Designing a nanobody against an Aureimonas PRC-barrel protein

A glycine, with no side chain of its own, lies among the acidic residues of this site and leaves a patch of backbone open to a binder. The target is a PRC-barrel domain-containing protein from Aureimonas, and the binder is a nanobody. Every structure and effect described here is computed, not measured.

Target sequence: MHRMILAATSALLLSGAAVQAQQAAAVEVNENVMLMPWNKSVDAIEGAKVLKSGDGVELGEVEAVLGTDANTPVALVVDFKGTTTGFTGSKVIPIDRFSPDGNRLTLTTSAAEIASFPEYAG

Starting nanobody: QVQLVETGGGLVQPGGSLRLSCTASGFIFDFRNMNWVRQAPGKGLEWLSSIRHDGSTTTYADSVKGRFTISRDNAKNTLYLQMNSLQPDDTAVYFCARARGRLNPDDLSYWGQGTQVTVSS

Numbering runs sequentially along each chain, without an antibody scheme. All substitutions are in the binder, and each mutant is made from the running best, initially the starting nanobody.

Mutant 1. F27Y and N104I change two peripheral residues: Phe27 in CDR1 grazes target Glu31 and Asp43, and Asn104 in CDR3 grazes target Glu28. The pair underperforms in silico and is dropped. The mutant has no reliable pose, and such faint original contacts do not explain the loss.

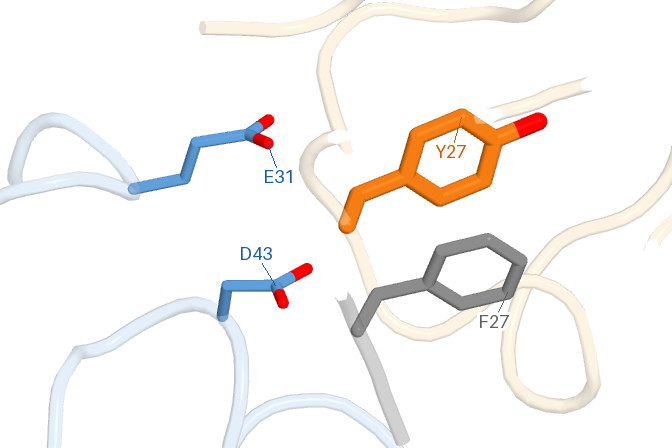
F27Y near target Glu31 and Asp43, with the old side chain gray, the new one orange and target residues blue. In every panel, a dashed line is a polar contact in that particular model; the discussion ignores those that don't recur across predictions.

Mutant 2. D30G, F31N and H53Y come together. In CDR1, Asp30 has no lasting target contact, while Phe31 lies against target Gly47 and Ala48; His53 in CDR2 hydrogen-bonds to target Glu61. The predicted effect is negative. The new arrangement is uncertain, but losing either the ring's packing or the hydrogen bond could be responsible.

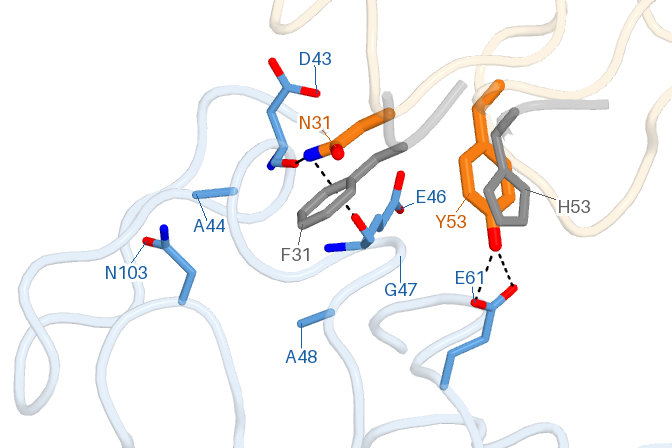
F31N and H53Y, with target residues including Gly47, Ala48 and Glu61.

Mutant 3. I28N and F31N make two hydrophobic residues polar. Ile28 rests on target Ala44 and has a backbone hydrogen bond to Asp43, while Phe31 covers target Gly47 and Ala48. This mutant underperforms in silico. Asn28 hydrogen-bonds to target Asp43, and Asn31 to the backbone of target Glu46, but neither touches the alanines. The new bonds apparently do not repay the lost nonpolar contact.

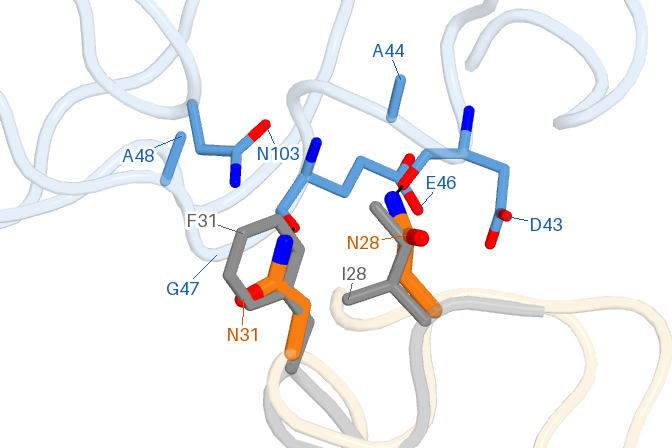
I28N and F31N beside target Asp43, Ala44, Glu46, Gly47 and Ala48.

Mutant 4. R32P replaces a CDR1 arginine that forms salt bridges with target Asp43 and Glu46, and N104Q lengthens the amide brushing target Glu28. The effect is predicted to be negative, and no dependable pose emerges. Proline removes the charge and restricts the backbone, making it the likelier cause, though it is not tested alone.

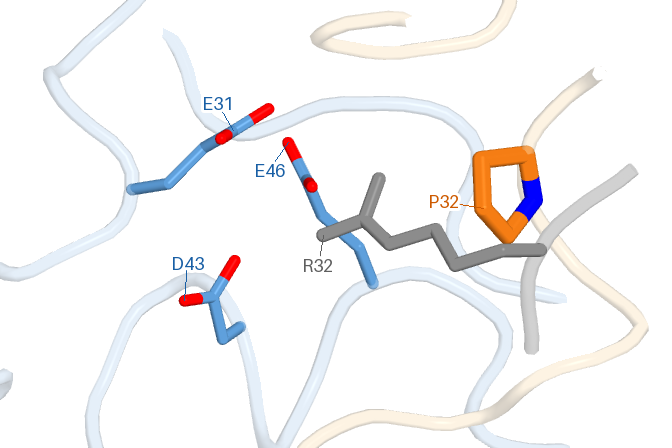
R32P with target Glu31, Asp43 and Glu46.

Mutant 5. I28D and F31N replace the side chains lying on target Ala44, Gly47 and Ala48. In silico, the mutant underperforms by a wide margin and cannot be placed with confidence. It differs from mutant 3 only in having aspartate at position 28, which suggests that a negative charge there is repelled by target Asp43.

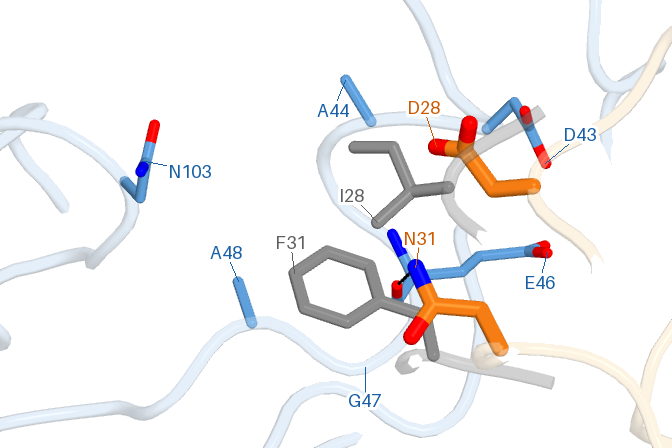
I28D and F31N near target Asp43, Ala44, Gly47 and Ala48.

Mutant 6. F31Q, H53Y and R102F alter all three CDRs. Phe31 covers target Gly47 and Ala48, and His53 bonds to target Glu61. Arg102 lies along target Glu46, Gly47 and Glu63, forming salt bridges with Glu61 and Glu63. The predicted effect is strongly negative, so the start remains the running best. With no trustworthy pose, lost charge pairing and packing are plausible causes that cannot be separated.

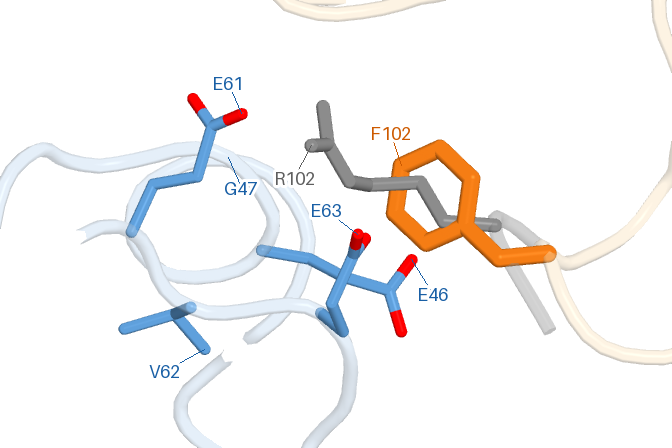
R102F, laid onto the earlier design's pose, with target Glu46, Gly47, Glu61, Val62 and Glu63.

Mutant 7. F27Y is paired with N33D, both in CDR1. Phe27 lightly touches target Glu31 and Asp43, and Asn33 has no steady partner on the target. The mutant outperforms the start in silico and becomes the running best. Tyr27 only grazes target Asp43, Asp33 makes no stable target contact, and binder Arg98 loses its salt bridge to target Glu31. These contacts do not account for the gain.

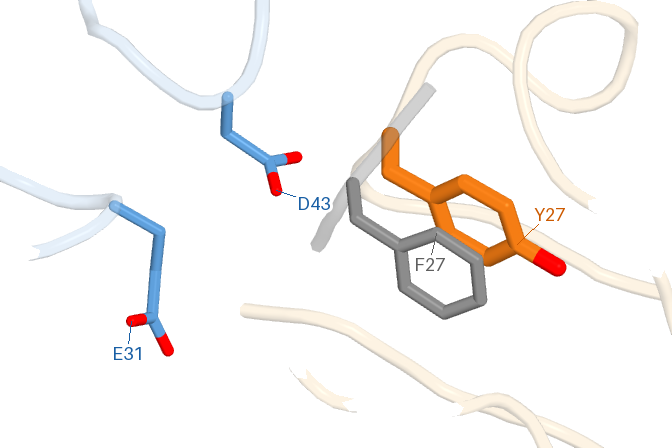
F27Y beside target Glu31 and Asp43.

Mutant 8. The substitutions are F31N, R32K and D106T. In the running best, Phe31 spans target Ala44, Glu46, Gly47 and Ala48, Arg32 pairs with target Asp43 and Glu46, and Asp106 in CDR3 has no consistent target contact. The predicted effect is positive, and all three are carried forward. Asn31 bonds to the backbone of target Ala44 and touches Gly47, while Thr106 finds no steady partner. Lys32 keeps the salt bridge to target Asp43 and hydrogen-bonds to the backbone of Asp43 and Glu46. Its compact ammonium group may suit that niche, or removing Asp106 may ease repulsion from an acidic target; neither change is isolated.

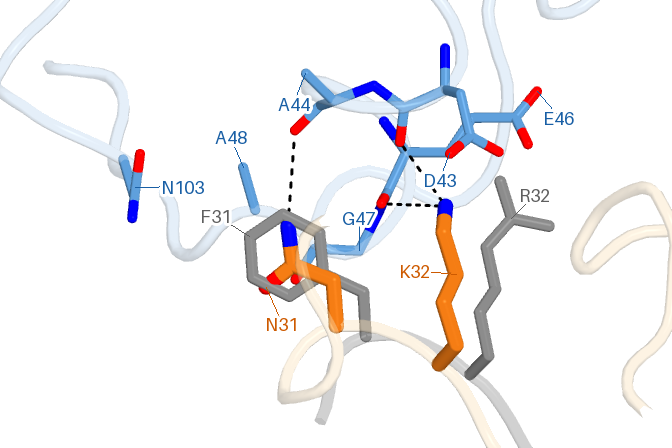
F31N and R32K with target Asp43, Ala44, Glu46, Gly47 and Ala48.

Mutant 9. K32S shortens the side chain that engages target Asp43 and the Glu46 backbone. This single substitution underperforms badly in silico, leaving no reliable pose. Serine is neutral and probably too short to reach the same oxygens, so position 32 appears to need a long, positive side chain.

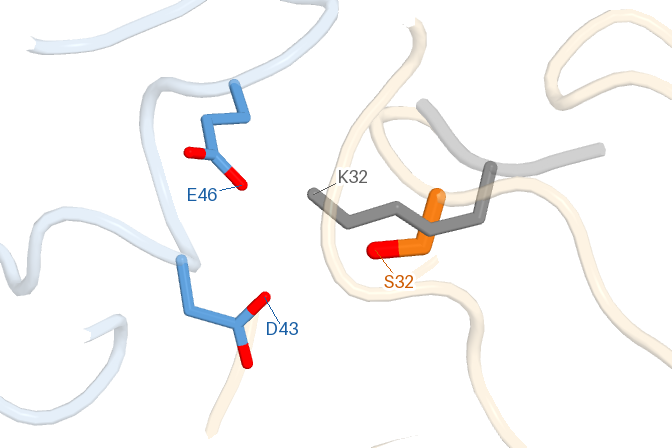
K32S with target Asp43 and Glu46.

Mutant 10. Y27F and K32R restore two starting residues, and H53Y accompanies them. Beforehand, Tyr27 skims target Asp43, Lys32 holds target Asp43 and the Glu46 backbone, and His53 bonds to target Glu61. A large negative effect is predicted. Phe27 remains peripheral, Tyr53 scarcely meets target Glu61, and Arg32 forms salt bridges with target Glu31, Asp43 and Glu46 but lacks lysine's backbone bonds. Binder Asn31 also leaves target Ala44 and Gly47 for Asp43. The lost hydrogen bonds may outweigh the added salt bridges, though no one substitution can be blamed.

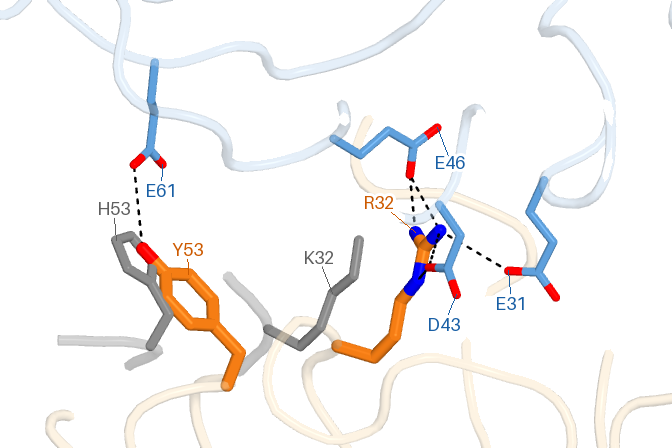
K32R and H53Y with target Glu31, Asp43, Glu46 and Glu61.

Mutant 11. L103N puts an amide in place of the CDR3 leucine nestled against target Glu28, Ala64 and Tyr120. The mutant greatly underperforms the running best in silico. The new asparagine touches and hydrogen-bonds to target Glu28 but gives up Ala64 and Tyr120. Since the two side chains are similar in size, this patch probably favors nonpolar character.

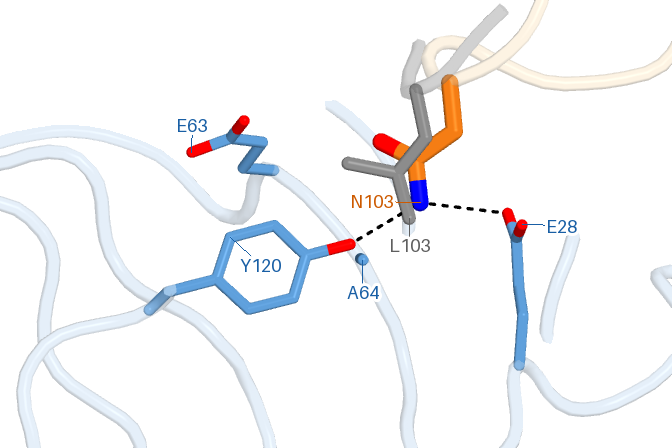
L103N among target Glu28, Glu63, Ala64 and Tyr120.

Mutant 12. I28T and R100Y are combined with L103N. Ile28 contacts target Ala44 and Asn103, and Leu103 sits against target Glu28, Ala64 and Tyr120. Arg100 in CDR3 hydrogen-bonds to target Asn30 and forms a salt bridge with Glu31. The predicted effect is sharply negative, with the pose unresolved. L103N is already costly alone, so little can be inferred about the other two.

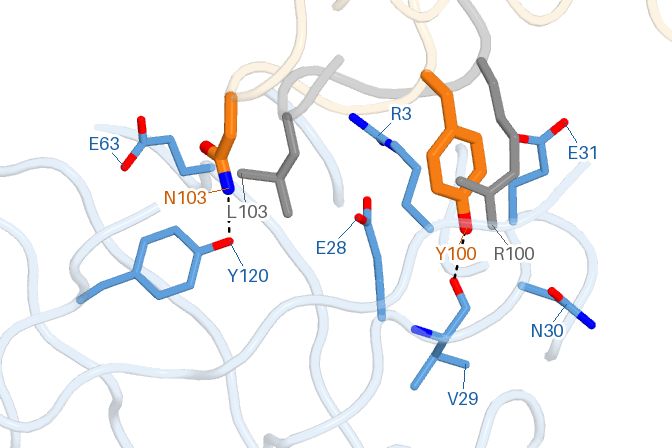
R100Y and L103N, with target residues including Glu28, Asn30, Glu31 and Tyr120.

Mutant 13. R102N exchanges the arginine that lies on target Gly47 and pairs with both Glu61 and Glu63. In silico it underperforms severely. Asn102 only brushes target Gly47 and Glu61, and its neighbor Leu103 loses contact with target Glu28 and Ala64. New contacts elsewhere, including a salt bridge from binder Arg100 to target Glu46, do not compensate. Arg102 likely both matches the local charge and holds CDR3 in place.

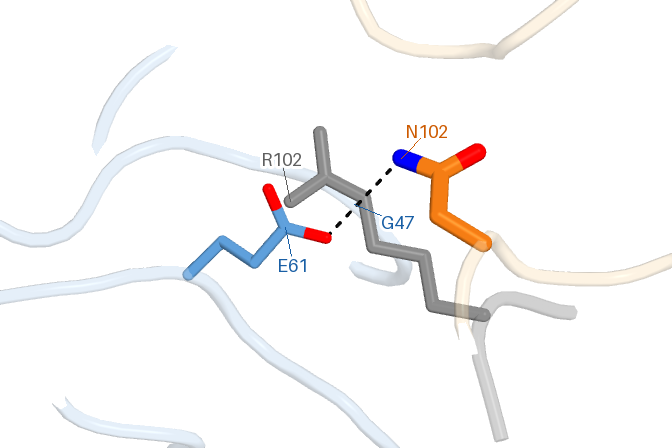
R102N with target Gly47 and Glu61, the old binder laid onto the new pose.

Mutant 14. Y110V replaces a CDR3 tyrosine that hydrogen-bonds to target Glu31. The predicted effect is large and negative, and the mutant has no well-defined pose. Valine's side chain cannot make that bond, and losing the ring may also change how the loop is supported.

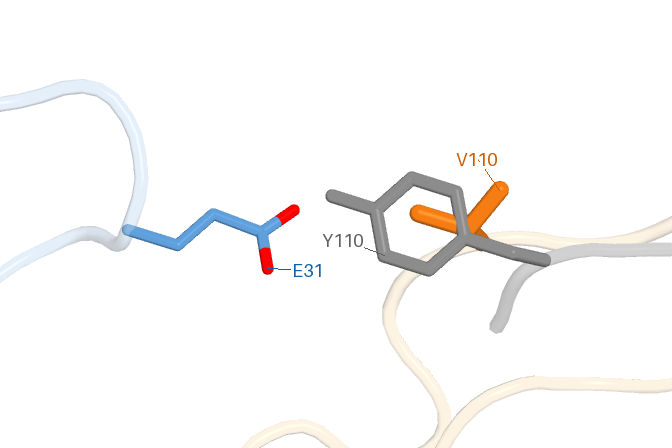
Y110V with target Glu31.

Mutant 15. I28N, this time alone, changes the residue resting on target Ala44 and Asn103. It underperforms in silico, and mutant 8 stays the running best. Asn28 trades that packing for a hydrogen bond to the backbone of target Ala44. As in mutant 3, nonpolar contact seems worth more here.

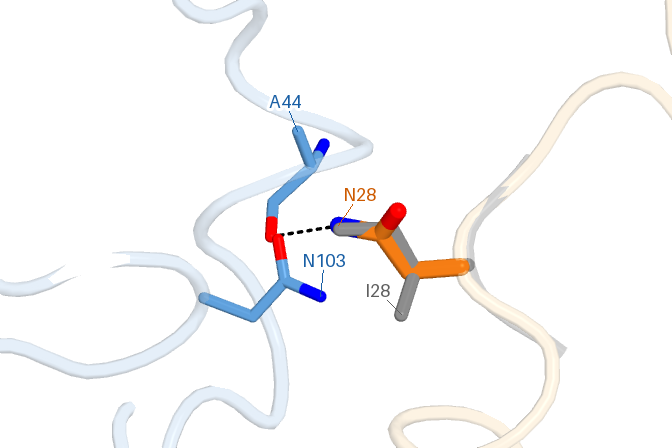
I28N beside target Ala44 and Asn103.

Mutant 16. N31F returns phenylalanine to the position where asparagine bonds to the backbone of target Ala44 and touches Gly47. The mutant outperforms the running best in silico and replaces it. Phe31 spreads over target Ala44, Gly47, Ala48 and Asn103, probably because the glycine leaves room for a flat ring. Binder Arg102 gains a backbone hydrogen bond to target Glu46, although binder Ile28 loses target Asn103 and binder Arg52 loses a salt bridge to target Glu61. The result implies that mutant 8 advances despite F31N.

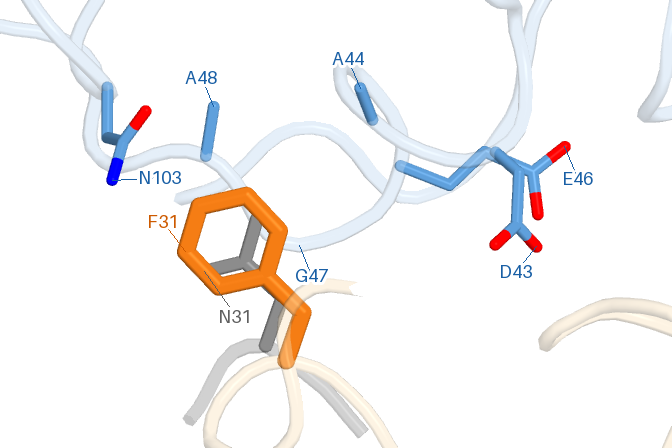
N31F with target Ala44, Gly47, Ala48 and Asn103.

Mutant 16 is the best design overall and far outperforms the start in silico, with a confidently predicted interface. It differs from the start by F27Y, R32K, N33D and D106T.

Final nanobody: QVQLVETGGGLVQPGGSLRLSCTASGYIFDFKDMNWVRQAPGKGLEWLSSIRHDGSTTTYADSVKGRFTISRDNAKNTLYLQMNSLQPDDTAVYFCARARGRLNPTDLSYWGQGTQVTVSS

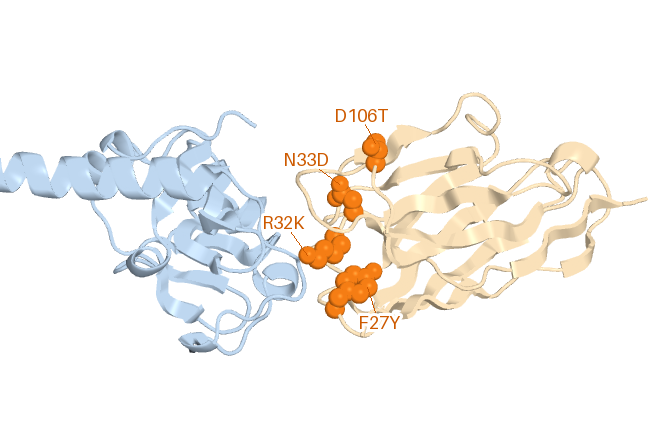
The final complex, with the target pale blue, the binder pale orange and side chains that differ from the start as orange spheres.

Against this target, the predictions favor well-placed positive charges and hydrogen-bond donors. Single substitutions give the clearest support to binder Lys32 at target Asp43 and the nearby backbone, Arg102 between target Glu61 and Glu63, and Tyr110 at target Glu31. Binder His53, Arg98 and Arg100 meet target Glu61, Asp43 and Glu31 respectively, though their individual worth is untested. Tyr27, Asp33 and Thr106 belong to favorable combinations but make little or no target contact.

The predictions also favor three hydrophobic binder residues: Ile28 on target Ala44, Phe31 over target Gly47 and Ala48, and Leu103 against target Ala64 and Tyr120. They disfavor an acid at binder position 28, short neutral side chains at 32 or 102, and asparagine at any of the three hydrophobic positions, even when it adds a hydrogen bond.